The target is an NfeD-like C-terminal domain-containing protein from Pseudomonadota.

Target sequence: MPLWRRLARANAGPSQDNPFLNRRSAALVGREFTLEKPIIDGNGTVRIDDTVWRVAGPDTPAGSRVRIVQADGAHLTVTAA

Starting minibinder sequence: SRDAIARLFRELWRLARQEDADEREAERLAEAYVGEMRSSNYSPEMQRANFESLADWIAEAASSKAARIVLRILREAARELQ

Predicted complex (target, then binder):
């Protein structure tokens, strides 16, 4: 059994670290936001309702609109809007 | 346009990290980026944040003469927005 499957199995059960936060991130998929800080080297942050989220996406200047295309727990993937 | 700004942002970030970047090209690209940003509808605060953030990233990532030219241009543009 590969190591990543062992770790995933160990981490997966129980998968209720913070169900409220996971539901919040999933609800963000499809929404658009304005970057307050740039995405550089594929990484950045976005503020939504006084919560700061980590985002991955193309290098993008601050002030740009981005769209959330995927949520994986607290980690968001964005694209240009 | 915002698309042009994003392209220039990416190209400038890429060029500044090249060890053998052409100094005249770097200067032209930095001036084009600043010009596009100034002609945009971004607020002065957003323009300044972009100039300072990109300059800080370049300063940490690169040390070529081209990178220093870009840094000077970006930081000068940010100061002009005070």
């Amino acid at each position: 059994m590969p190591l990543w499957r062992r770790l995933a199995r160990a981490n997966a059960g129980p998968s209720q670290d913070n169900p409220f936060l996971n539901r919040r991130s999933a609800a963000l998929v499809g929404r658009e936001f304005t970057l307050e800080k740039p995405i550089i080297d594929g990484n950045g942050t976005v503020r939504i309702d006084d919560t700061v989220w980590r985002v991955a996406g193309p290098d993008t200047p601050a002030g740009s609109r981005v769209r959330i295309v995927q949520a994986d727990g607290a980690h968001l993937t964005v694209t240009a809007a | 346009s915002r698309d042009a700004i994003a392209r220039l942002f990416r190209e400038l970030w890429r060029l500044a990290r090249q060890e053998d970047a052409d100094e005249r090209e770097a200067e032209r690209l930095a001036e084009a980026y600043v010009g596009e940003m100034r002609s945009s509808n971004y607020s002065p605060e957003m323009q300044r944040a972009n100039f300072e953030s990109l300059a800080d990233w370049i300063a940490e990532a690169a040390s070529s003469k081209a990178a220093r030219i870009v840094l000077r241009i970006l930081r000068e543009a940010a100061r002009e927005l005070q």

All structures and binding effects described here are predicted by computation and have not been measured in a laboratory.

Once W57->R and L71->V are introduced, the starting binder is predicted to bind more tightly. In binder helix 3, W57 rests against the target's I40 and D41. Arginine keeps the contact with I40 and forms a salt bridge with D41, giving that acidic side chain a charged partner. Position 71, in helix 4, has no steady target contact before or after. The salt bridge is the likelier source of the gain, though the edits are not tested separately. This design becomes the template, the best so far and the base for further edits.

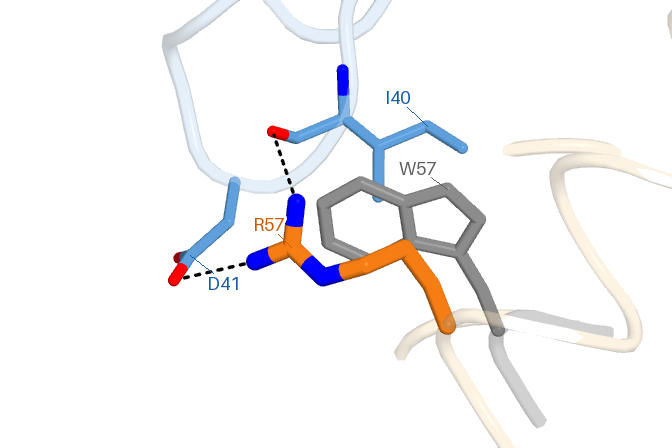
W57->R beside target I40 and D41, with the old side chain in gray, the new one in orange and target residues in blue. The close-ups each come from a single predicted structure, whose polar contacts are dashed; a bond that most other predictions lack is treated as absent in the text.

Predicted binding under S39->G is essentially preserved. Neither serine nor glycine at this position in binder helix 2 makes steady contact with the target, so removing the side chain appears to cost the interface nothing. The template keeps S39.

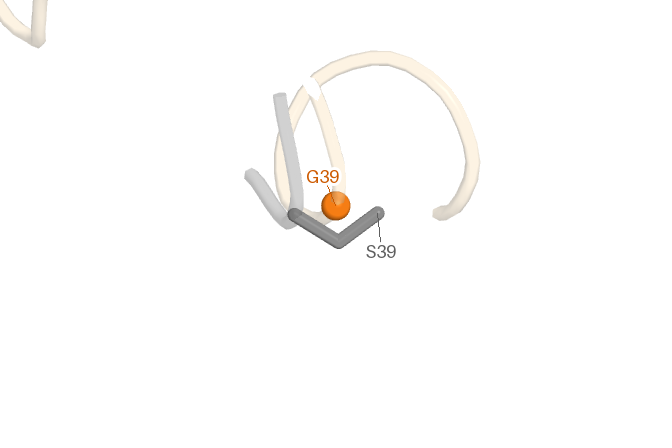
S39->G, with no target residue close enough to be drawn.

Swap in N50->M and S53->I, and the design ends up a far weaker binder in the prediction. In the template's helix 3, N50 lies against target P61 and A62 and hydrogen-bonds to the A62 backbone, while S53 touches target P38. Methionine cannot replace that hydrogen bond, and isoleucine may crowd P38. The design has no reliable docked position, so both explanations are inferences. Neither edit is kept.

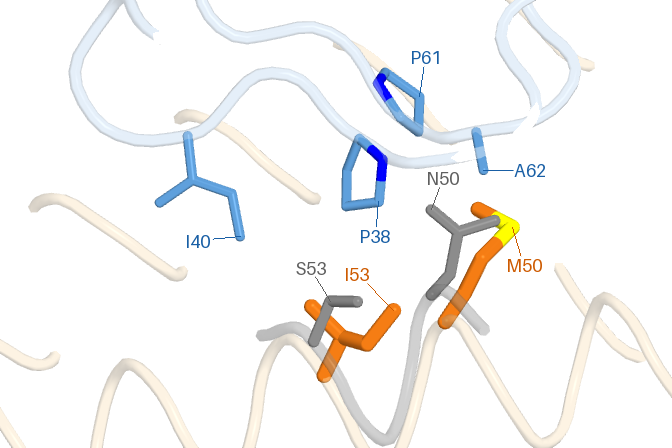
N50->M and S53->I near target P38, I40, P61 and A62.

As a variant of the template, the design with F9->Y and R57->H is expected to bind far more weakly. F9, in binder helix 1, nestles among target P38, I40, D59, T60 and P61, where an added hydroxyl might lack room or a hydrogen-bond partner. Histidine at 57 is shorter than arginine and mostly uncharged, a poor substitute in the salt bridge to target D41. The binder's placement becomes uncertain, and either edit could be responsible. Both are dropped.

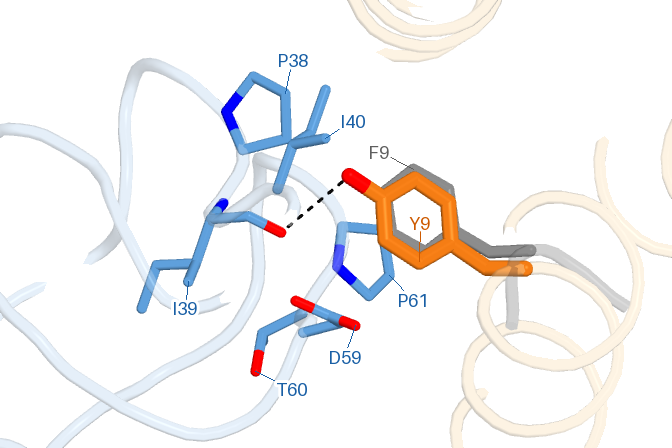
F9->Y among target P38, I40, D59, T60 and P61.

Once N50->R is introduced, the modelled binder becomes far weaker, with no dependable fit on the target. This edit stands alone, so the loss belongs to position 50. Arginine can donate hydrogen bonds, but it is probably too long to meet the target's A62 backbone as the compact asparagine does. N50 stays.

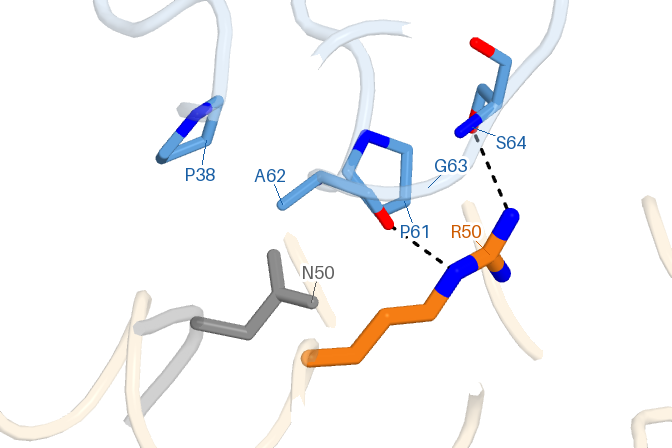
N50->R near target P38, P61, A62 and G63.

Binding under Y33->F is predicted to improve. The edit removes a hydroxyl from a ring in binder helix 2, and neither residue touches the target steadily, so the contacts do not explain the gain. Better packing within the binder is one possibility. F33 joins R57 and V71 in the template.

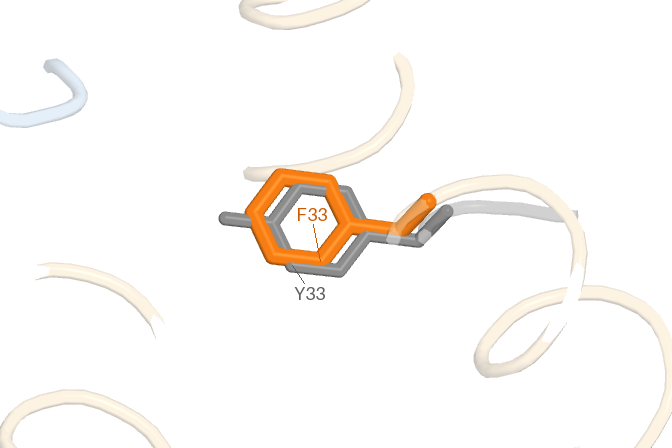
Y33->F, with no target residue near enough to appear.

Swap in M46->G and S53->N, and computed binding ends up far weaker. In the template's helix 3, M46 covers target E36, A62 and G63, whereas glycine only grazes A62. N53 still touches target P38, as serine does. Farther along the helix, the salt bridge from binder R57 to target D41 disappears. Glycine removes a nonpolar surface and tends to loosen helices, which could account for both losses, but a contribution from N53 cannot be excluded. The template is unchanged.

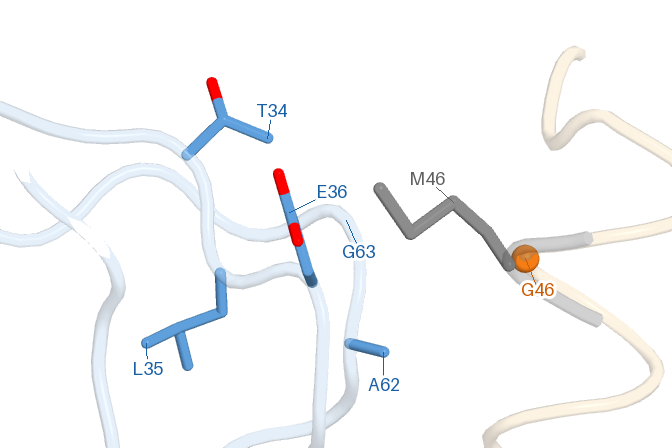
M46->G near target E36, A62 and G63.

As a variant of the template, the design with Y42->F and R57->L is a far weaker predicted binder. Y42 sits in a binder loop against target G63, and phenylalanine retains its ring while losing the hydroxyl. Leucine at 57 could still meet target I40 but cannot pair with the charge on D41. That seems the greater chemical loss, although no reliable complex emerges to show it. Neither edit goes forward.

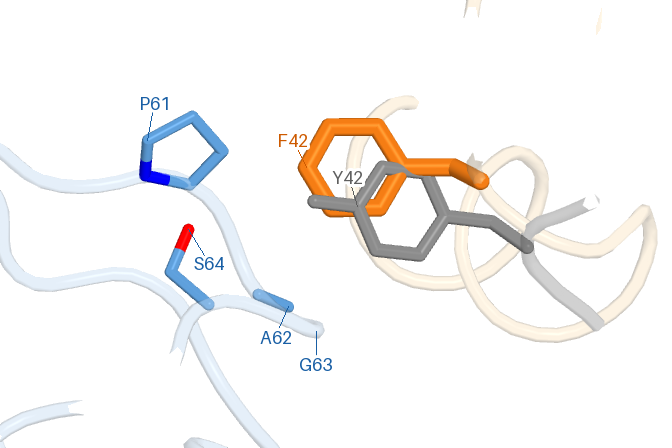
Y42->F near target P61, A62, G63 and S64.

Once F9->Y and W13->N are introduced, the binder is expected to become far weaker, and its position on the target is unresolved. Binder F9 and W13 lie a turn apart in helix 1 and both contact target I40, with W13 also reaching D41. Making one ring more polar and replacing the other with a small amide probably strips I40 of much of its nonpolar cover. Both original residues stay.

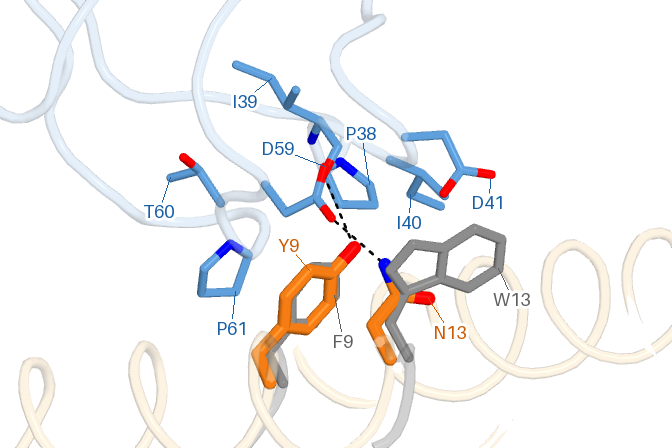
F9->Y and W13->N near target P38, I40, D41 and P61.

Modelled binding under R2->T and F9->Y is severely impaired. R2, at the start of binder helix 1, hydrogen-bonds to the backbone of target G63, which the much shorter threonine is unlikely to reach. Tyrosine again brings a hydroxyl to the patch around target P38 and P61. No trustworthy binding mode remains. The recurrence of F9->Y in such losses makes it the main suspect, without isolating it. The edits are discarded.

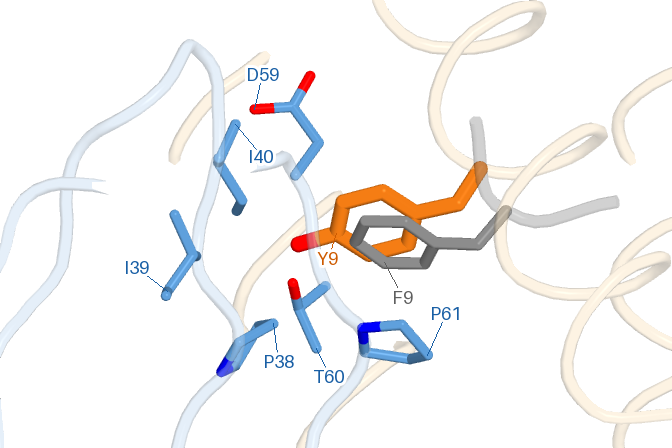
F9->Y near target P38, I39, I40 and P61.

Swap in F9->N and N50->S, and the design ends up with far weaker predicted binding and no settled placement. Both side chains shrink. Asparagine cannot supply the broad nonpolar face that binder F9 presents to the target's prolines and I40, and serine may fall short of the target's A62 backbone. Either change could loosen the hold around target P61, which both original residues touch. Neither is adopted.

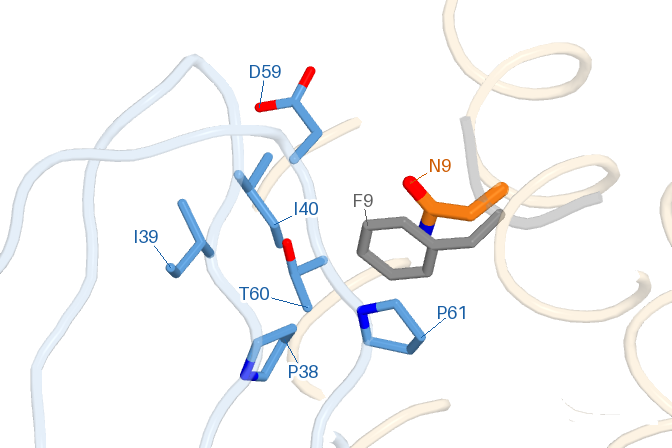
F9->N overlaid on the template's pose, near target P38, I40, D59, T60 and P61.

As a variant of the template, the design with R2->K and R10->A is computed to be a weaker binder. Lysine retains the positive charge at 2 but makes no steady target contact, losing the hydrogen bond to the backbone of target G63. Binder R10 lies along target D59 and hydrogen-bonds to its backbone, while alanine only brushes that residue. Helix 1 thus gives up polar anchors at both sites, and their shares of the loss cannot be separated. The template keeps both arginines.

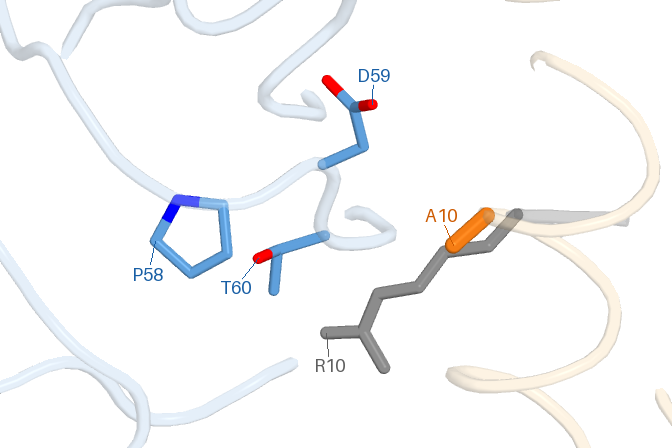
R10->A near target P58, D59 and T60.

Once A6->K and F9->Y are introduced, the predicted binder becomes far weaker and cannot be placed with confidence. Binder A6 sets its methyl group against target P61, a contact that probably lets helix 1 approach closely. A long, charged lysine could obstruct that approach. Since F9->Y also accompanies large losses with other edits, this design says little about lysine itself. Both edits are left out.

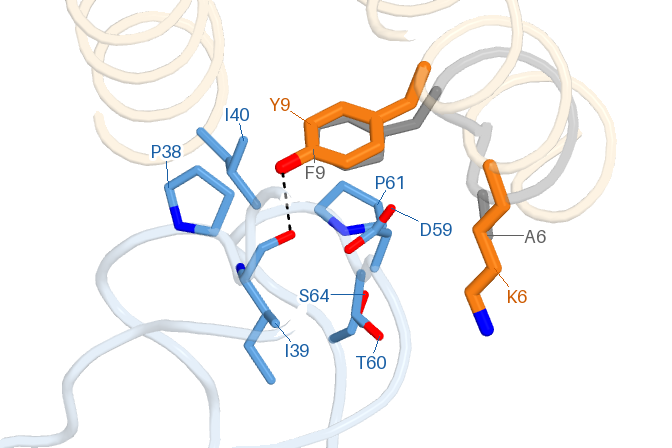
A6->K and F9->Y near target P38, I40, P61 and S64.

Binding under N50->H and R57->K is expected to be greatly impaired. Histidine offers hydrogen-bonding groups, but on a ring that may not fit where asparagine meets the target's A62 backbone. Lysine preserves the charge facing target D41, with less reach than arginine. No convincing complex is found, and the earlier sensitivity of position 50 makes histidine the likelier cause. The template stands.

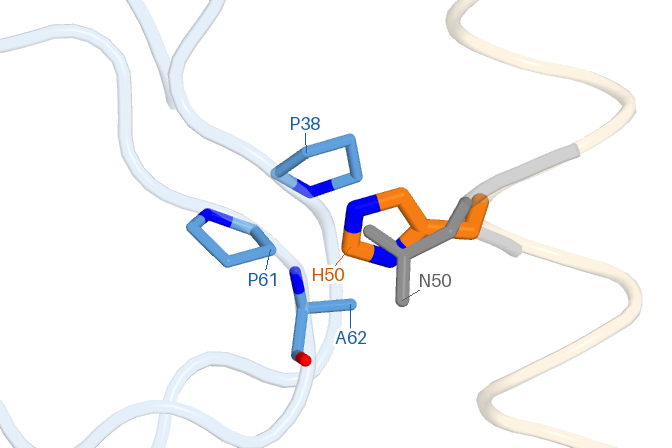
N50->H near target P38, P61 and A62.

Swap in A6->Y and R57->L, and the modelled binder ends up far weaker, without a well-defined position on the target. Tyrosine puts a large ring where a methyl group meets target P61, and leucine removes the charged partner of target D41. Crowding, the missing salt bridge or both could explain the result. A6 and R57 are retained.

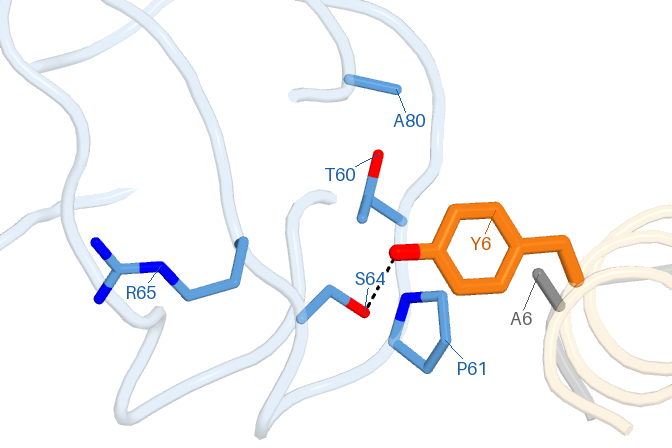
A6->Y near target T60, P61, S64 and R65.

As a variant of the template, Y42->H is predicted to bind about equally well. Histidine lies against target G63 just as tyrosine does. Glycine leaves its backbone exposed, and either flat ring seems able to cover it. The tyrosine hydroxyl therefore looks dispensable, which points toward R57->L as the cause of the earlier loss with Y42->F. With no clear gain, the template keeps Y42.

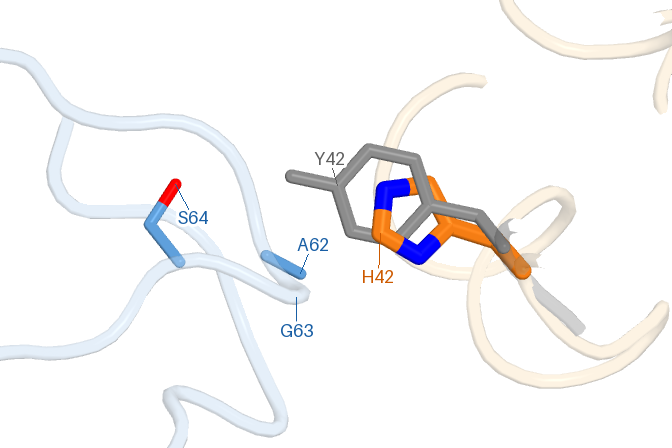
Y42->H beside target A62, G63 and S64.

Once S39->G and M46->I are introduced, the binder becomes tighter in the prediction. Binder position 39 still has no steady target contact. Isoleucine at 46 keeps methionine's contacts with target A62 and G63 but gives up E36, and the hydrogen bond from binder R2 to the G63 backbone also disappears. The contacts alone do not explain the gain, though a less flexible nonpolar side chain may sit better here. S39->G was neutral on an earlier template, making M46->I the likelier contributor. Both edits enter the template.

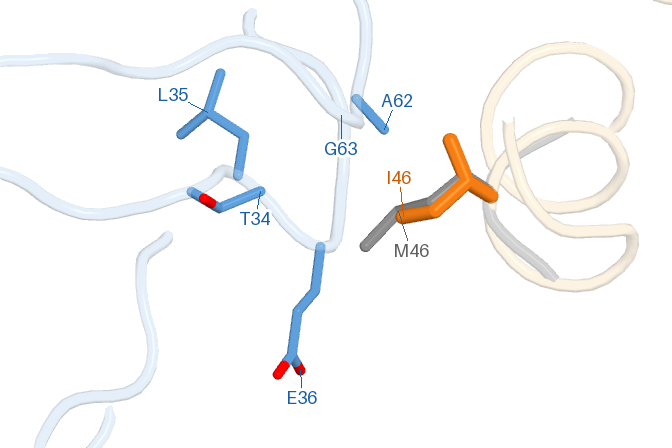
M46->I near target E36, A62 and G63.

Computed binding under N50->I is sharply impaired, and the binder has no reliable docked position. Isoleucine is close to asparagine in size, but it is branched and cannot hydrogen-bond through its side chain to the target's A62 backbone. Together with the arginine result, this suggests that the site needs both a compact shape and a well-placed polar group. N50 remains.

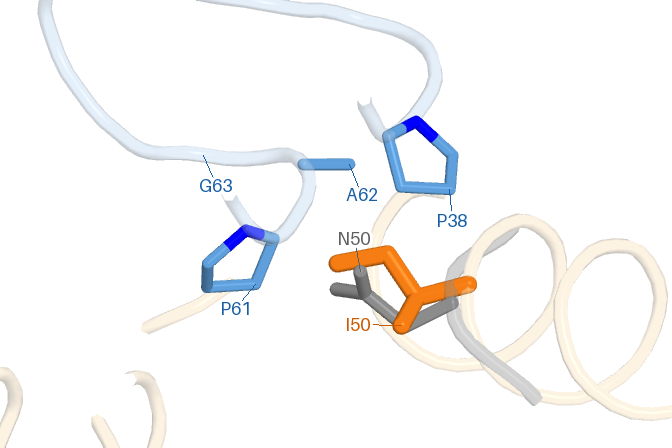
N50->I overlaid on the template's pose, near target P38, P61, A62 and G63.

Swap in D3->E and the design is expected to bind much like the template. The edit lengthens an acidic side chain near the start of binder helix 1, where neither version has steady contact with the target. The template keeps D3.

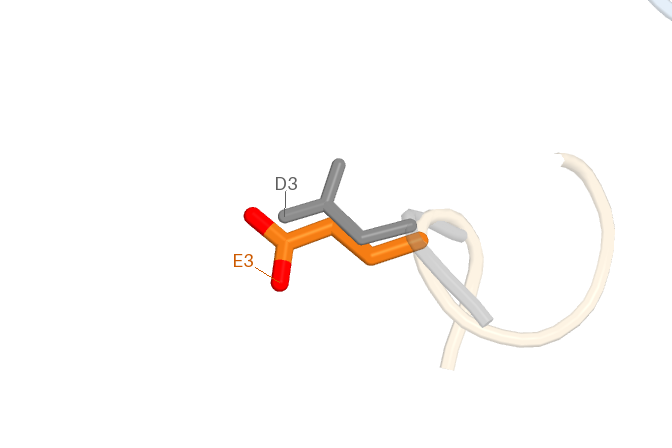
D3->E, with no target residue within drawing range.

The best design overall carries Y33->F, S39->G, M46->I, W57->R and L71->V. It is predicted to bind far better than the starting design, and its interface is modelled with confidence.

Final sequence: SRDAIARLFRELWRLARQEDADEREAERLAEAFVGEMRGSNYSPEIQRANFESLADRIAEAASSKAARIVVRILREAARELQ

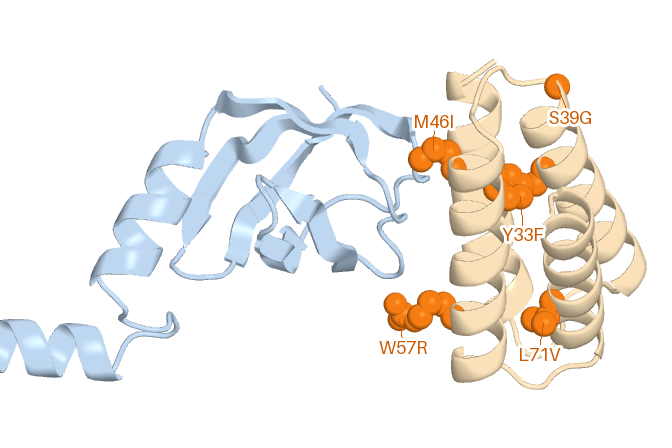
The final complex, with the target in pale blue, the binder in pale orange and side chains that differ from the start as orange spheres.

The predictions favor a binder that uses helices 1 and 3 to grip two target loop segments, P38 to D41 and D59 to A62, along with the adjoining G63. At the center, they favor phenylalanine at binder position 9 and asparagine at 50. F9 spans both segments, and every design that replaces it fares far worse, though always alongside another edit. N50 hydrogen-bonds to the target's A62 backbone and has the most direct evidence, since arginine or isoleucine alone causes a large predicted loss.

Around this center, the favored binder has I5 and a small A6 against target P61, a small S53 against P38, and the broad ring of W13 over I40 and D41. It covers target A62 and G63 with a nonpolar side chain at 46, preferably isoleucine, and G63 with a ring at 42, either tyrosine or histidine. Binder R57 supplies a salt bridge to target D41, and R10 a hydrogen bond to the D59 backbone. The hydrogen bond from binder R2 appears optional, as the best design does without it. Away from the interface, F33 helps for reasons the contacts do not reveal.

The predictions argue most clearly against replacing N50 or making position 9 more polar. On the less certain evidence of paired edits, they also disfavor bulk at 6 or 53, shrinking 10, 13 or 46, and giving up the arginine at 57.